Mutations in an antibody Fv against a Nocardia GntR-domain protein

The target was a GntR C-terminal domain-containing protein from Nocardia, possibly a single domain of the full protein.

Target sequence: MSWADFHARTDILHTVLDRAAGGDIARNPADPKLFENLPELNRLFGGPDGVLLALRHRWDNHLTVKLDHALAQGKSARQVYAELAAEQPALRAILDSYDTEHLIHRPQVRALAG

The site was mostly helical, formed by the N-terminal helix and the residues just before it, a helical stretch in the middle of the sequence, and a patch near the C-terminus. The binder was an antibody Fv.

Starting design: VH: QVQLQESGPGLVKPSETLSLTCTVSGFSLFLQHWHWVRQAPGKGLEWLGVIIFFGNTFYNTPFTSRLTISVDTSKNQFSLKLSSVTAADTAVYYCARSGLDRGLHWGQGTLVTVSS VL: EIVLTQSPDFQSVTPKEKVTITCRASQSVGTSLHWYQQKPDQSPKLLIKHASTLASGIPSRFSGSGSGTDFTLTINSLEAEDAATYYCQQDLYPPETFGQGTKLEIK

Binder residues carry H: for the heavy chain or L: for the light chain, and unprefixed residues belong to the target. Numbering runs sequentially along each chain and follows no antibody scheme. Every structure and binding effect described here was computed, not measured. Each round modified the parent, meaning the best design up to that point.

Round 1. H:L100->F changed a CDR-H3 leucine that lay against T10, L13, H14 and R58. The mutation was predicted to be strongly deleterious. The variant could not be placed reliably on the target. A rigid ring probably fitted poorly into a space suited to a smaller, branched side chain.

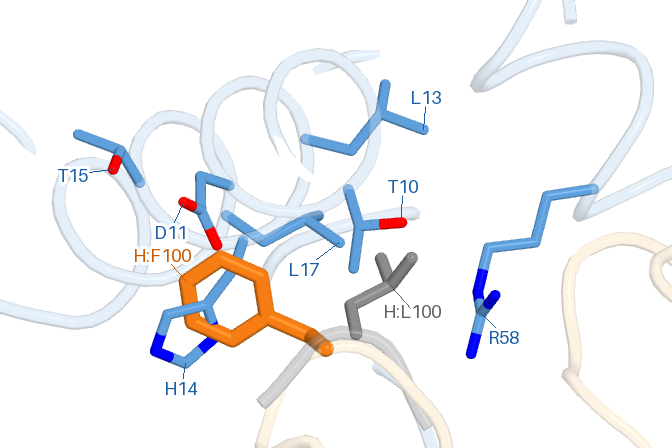
H:L100->F overlaid on the parent's pose near T10, L13, H14 and R58, with the old side chain gray, the new one orange and target residues blue. Here and below, any dashes link polar atoms that lie close in one sampled model; some don't hold up in repeat predictions, and the text doesn't count them.

Round 2. H:F53->V replaced a CDR-H2 phenylalanine that only grazed R9 and G114. This variant was expected to be a weaker binder, and its position was uncertain. Such light contacts did not explain the loss, though the ring may have supported its own loop.

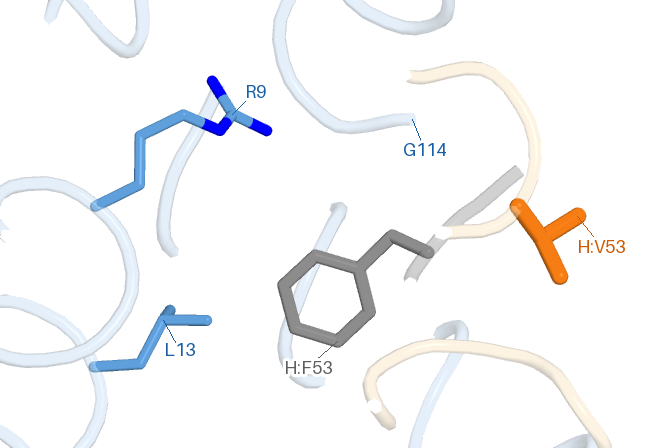
H:F53->V with target residues R9, L13 and G114.

Round 3. H:F58->T exchanged a CDR-H2 ring resting on S2 and W3 for a small polar side chain. A much weaker binder was predicted, with no dependable binding geometry. Threonine probably could not supply the broad nonpolar surface that phenylalanine offered the target's tryptophan.

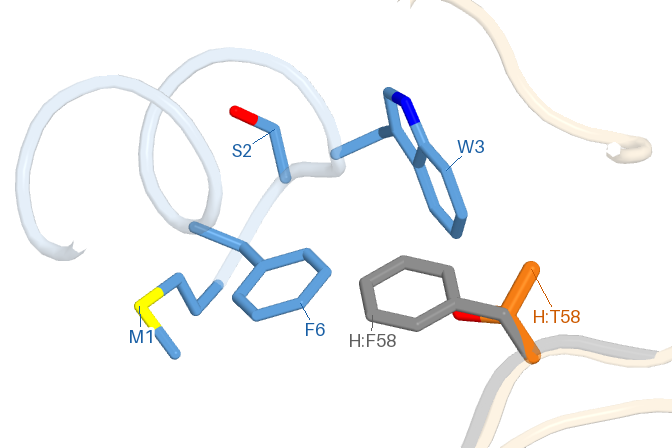
H:F58->T overlaid on the parent's pose beside M1, S2, W3 and F6.

Round 4. L:P94->L altered a CDR-L3 proline that also touched W3. The change was predicted to be highly deleterious, and no trustworthy complex emerged. Proline restricts the backbone, so it may have held the loop in a shape that accommodated the indole ring.

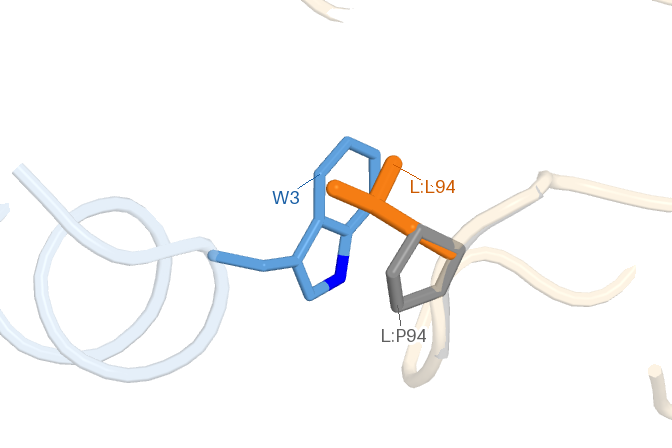
L:P94->L overlaid on the parent's pose next to W3.

Round 5. H:L100->K put a flexible, charged side chain where leucine met T10, L13, H14 and R58. The variant was expected to be a weaker binder. Its contacts could not be assigned, but lysine probably matched leucine's shape poorly and brought a charge into a partly nonpolar patch.

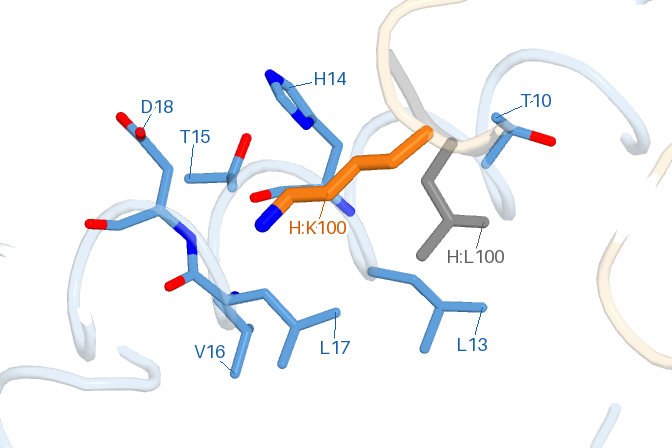
H:L100->K overlaid on the parent's pose near T10, L13, H14, L17 and D18.

Round 6. H:D101->N converted a CDR-H3 aspartate lying against H14 into its neutral amide. The mutation was predicted to be deleterious and left the pose unsettled. Since size hardly changed, the negative charge seemed to matter, either to the histidine or to the loop's own structure.

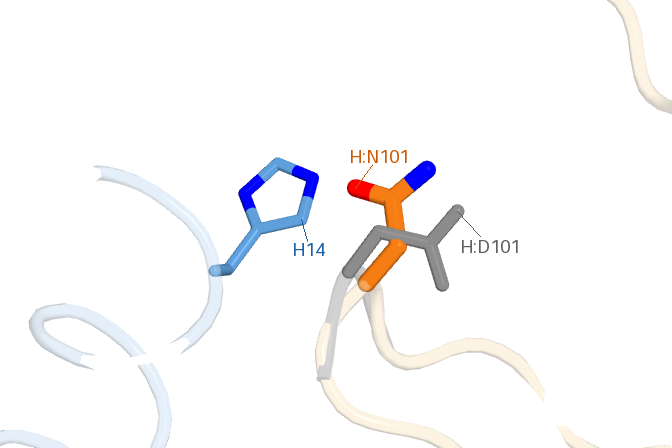
H:D101->N beside target residue H14.

Round 7. H:R102->Y replaced a CDR-H3 arginine that leaned on H7, hydrogen-bonded to it and formed a salt bridge with D11. The variant was expected to be a stronger binder and became the parent. Tyrosine hydrogen-bonded to D11 and to both the backbone and side chain of H7, while lying against H7 and T10. Elsewhere, H:H33 gained a hydrogen bond to T10, H:S28 gained a backbone hydrogen bond with H62, and H:L31 reached A54, although H:L100 lost touch with R58. A stiff ring combining packing with hydrogen bonding apparently outweighed the salt bridge.

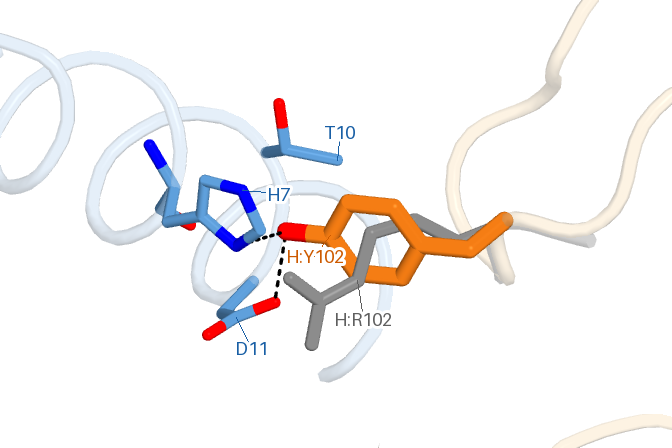
H:R102->Y with target residues H7, T10 and D11.

Round 8. H:Y102->L/L:P94->M changed both the tyrosine engaging H7, T10 and D11 and the proline beside W3. Together they were predicted to be deleterious. Leucine only brushed H7 and T10, whereas methionine still lay against W3, which also gained a contact with H:V50 and a backbone hydrogen bond with L:D91. Losing the tyrosine's hydrogen bonds was a plausible cause, but the two mutations were not separated.

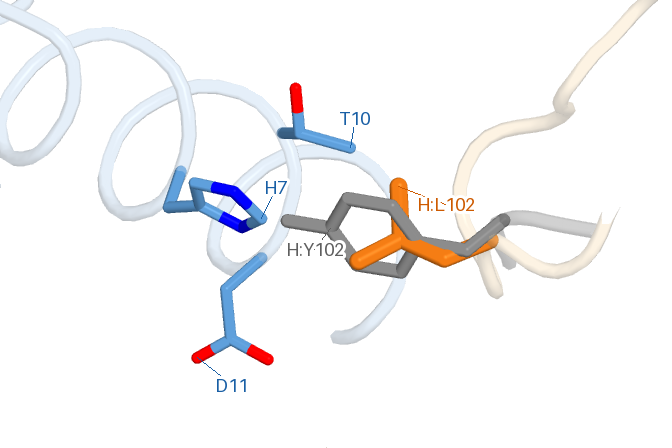
The H:Y102->L mutation of the pair, with H7, T10 and D11.

Round 9. H:D101->Q lengthened and neutralized the aspartate next to H14. The result was expected to be a far weaker binder, and it had no reliable placement. Both amides had now fared poorly, which suggested a need for the carboxylate. Glutamine's extra length may have added to the cost.

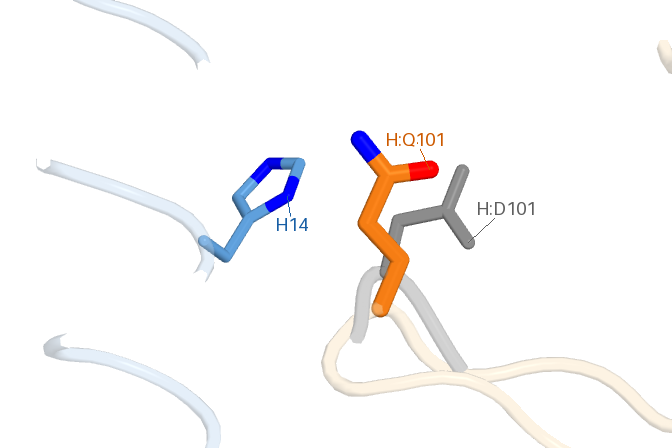
H:D101->Q overlaid on the parent's pose beside H14.

Round 10. H:L100->R replaced the leucine that, in this parent, contacted T10, L13 and H14. The predicted effect was severely deleterious, with no clear binding mode. Like phenylalanine and lysine, arginine reaches farther than leucine, which fitted the idea that this spot preferred a compact aliphatic group.

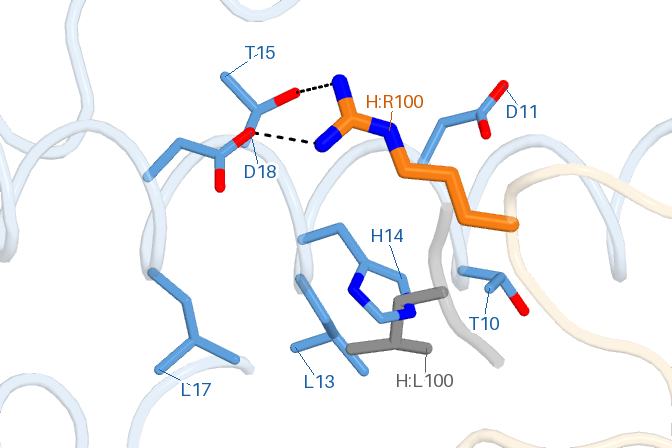
H:L100->R among target residues including T10, D11, L13, H14 and D18.

Round 11. H:F58->A/L:P94->W removed the ring covering S2, W3 and F6 and substituted tryptophan for the proline touching W3. A much weaker binder was expected. The new contacts could not be established. Both positions had been sensitive on their own, so either mutation could have disturbed the enclosure around W3.

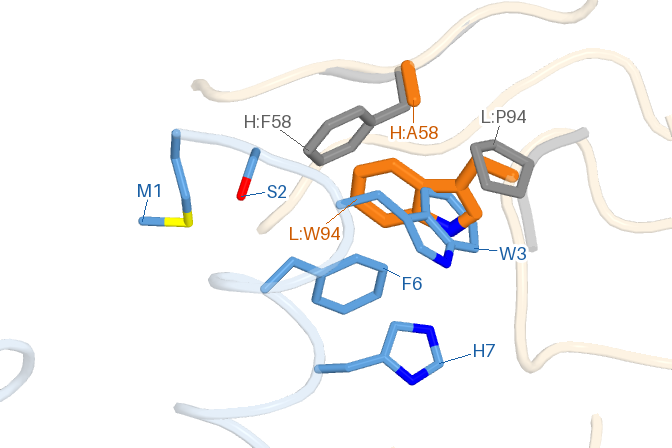
H:F58->A/L:P94->W overlaid on the parent's pose with M1, S2, W3, F6 and H7.

Round 12. H:F27->E/L:Y93->F changed a CDR-H1 phenylalanine lying on H62 and a CDR-L3 tyrosine at the fringe of W3. The pair was predicted to be beneficial, and both mutations were carried forward. Glutamate kept the contact with H62, and L:F93 remained marginal to W3. The backbone hydrogen bond with H62 shifted from H:S28 to H:G26. An acidic side chain may have suited the surroundings of H62 and R58, but neither mutation could be credited alone.

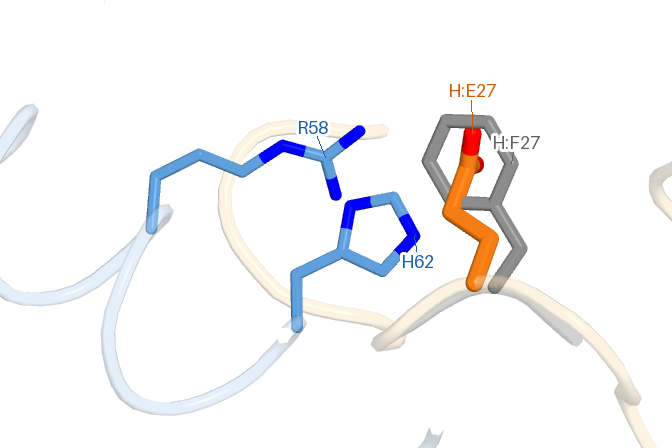
The H:F27->E mutation of the pair, with R58 and H62.

Round 13. H:S28->G removed a CDR-H1 side chain that rested against N61 and H62. Expected to be a stronger binder, this variant became the parent. Glycine itself only skimmed N61, H62 and V65, but H:L29 and H:F30 gained backbone hydrogen bonds with N61, and H:H33 settled against T10. Glycine's small size and backbone freedom probably let the loop sit more closely along the helix.

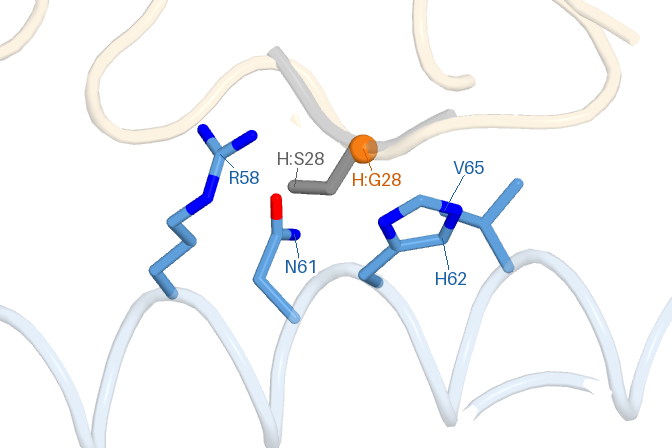
H:S28->G with target residues R58, N61, H62 and V65.

Round 14. H:G99->R added a long, charged side chain at a CDR-H3 glycine that scarcely reached T10. The mutation was predicted to be strongly deleterious, and the complex was poorly defined. The original contact explained little. There may have been no room for arginine, or the loop may have needed glycine's flexibility.

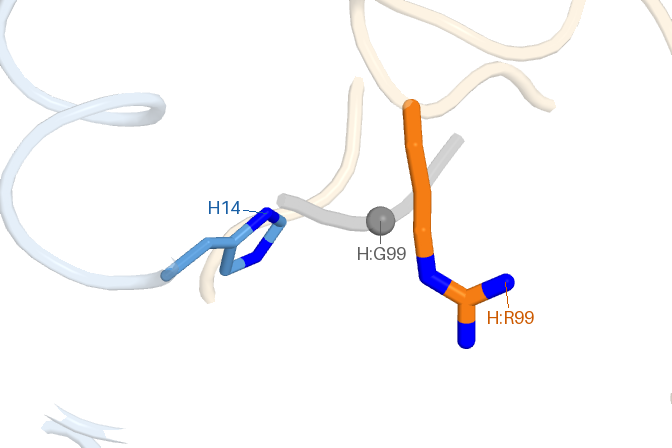
H:G99->R shown with target residue H14.

Round 15. L:P94->W again replaced the proline against W3, this time as a single mutation. The variant was expected to be a far weaker binder and lacked a credible pose. Tryptophan was thus unfavorable even with H:F58 intact, probably because the loop lost proline's constraint while taking on considerable bulk.

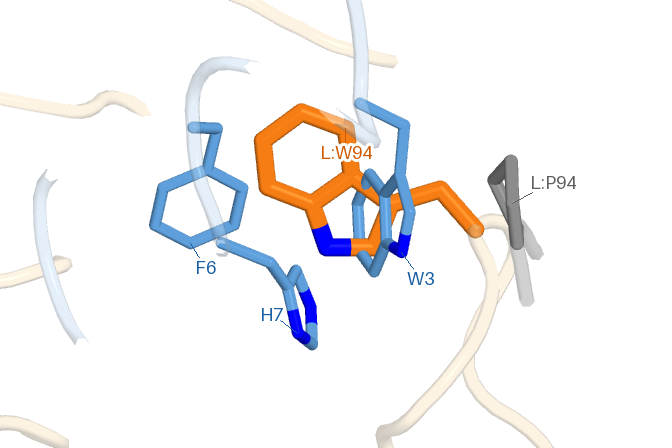
L:P94->W overlaid on the parent's pose near W3, F6 and H7.

Round 16. L:L92->Q altered a CDR-L3 leucine that formed a backbone hydrogen bond with W3. The mutation was predicted to be neutral, and the parent was retained. Glutamine preserved that bond, and L:D91 gained a backbone hydrogen bond with W3 without evident benefit. The side chain probably mattered little because the interaction ran through the main chain.

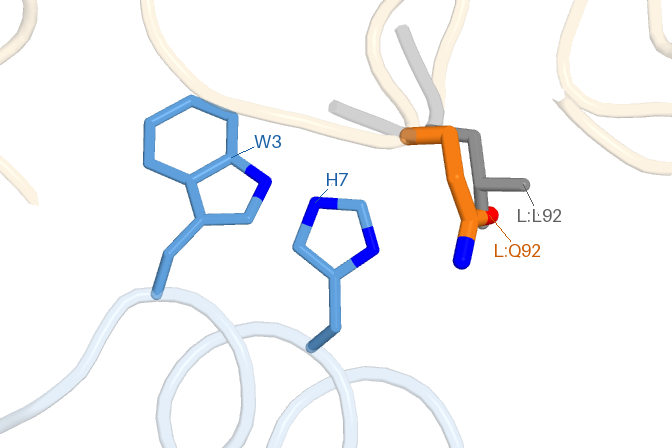
L:L92->Q with target residues W3 and H7.

The best design was the variant from round 13, carrying H:F27->E/H:S28->G/H:R102->Y/L:Y93->F. It was expected to be a far stronger binder than the starting design, and its interface was modelled with confidence.

Final design: VH: QVQLQESGPGLVKPSETLSLTCTVSGEGLFLQHWHWVRQAPGKGLEWLGVIIFFGNTFYNTPFTSRLTISVDTSKNQFSLKLSSVTAADTAVYYCARSGLDYGLHWGQGTLVTVSS VL: EIVLTQSPDFQSVTPKEKVTITCRASQSVGTSLHWYQQKPDQSPKLLIKHASTLASGIPSRFSGSGSGTDFTLTINSLEAEDAATYYCQQDLFPPETFGQGTKLEIK

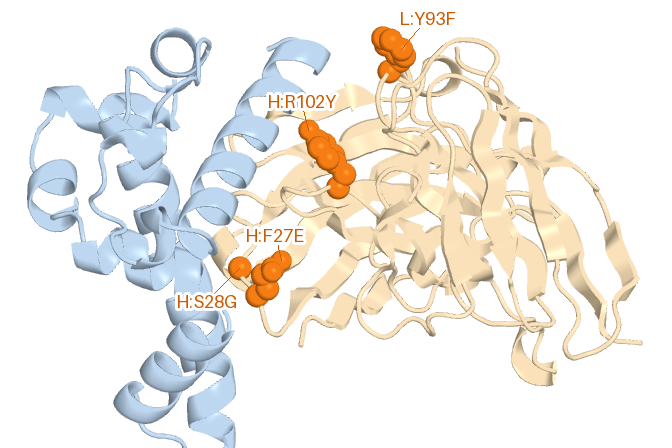
The whole final complex, with the target pale blue, the binder pale orange and side chains that differ from the start as orange spheres.

The predictions favored a binder that enclosed W3 using H:W47, H:F58, L:P94 and L:E96, with the aromatic ring of H:F58 and the proline at L:P94 preserved. Farther along the N-terminal helix, they favored compact, nonpolar H:L100 against T10, L13 and H14, short, acidic H:D101 beside H14, and H:Y102, which offered a ring to H7 and T10 and hydrogen bonds to H7 and D11. At the central helical stretch, they preferred glycine at H:G28, with neighboring residues forming backbone hydrogen bonds to N61 and H62. H:E27 and L:F93 were supported only as a pair, and L:L92 tolerated glutamine.

The predictions argued against bulkier or positively charged replacements for H:L100, neutral amides at H:D101, smaller side chains at H:F53 or H:F58, larger ones at L:P94, and arginine at H:G99. H:F53 and H:G99 hardly touched the target, so sparse contact did not mean that a position was free to change.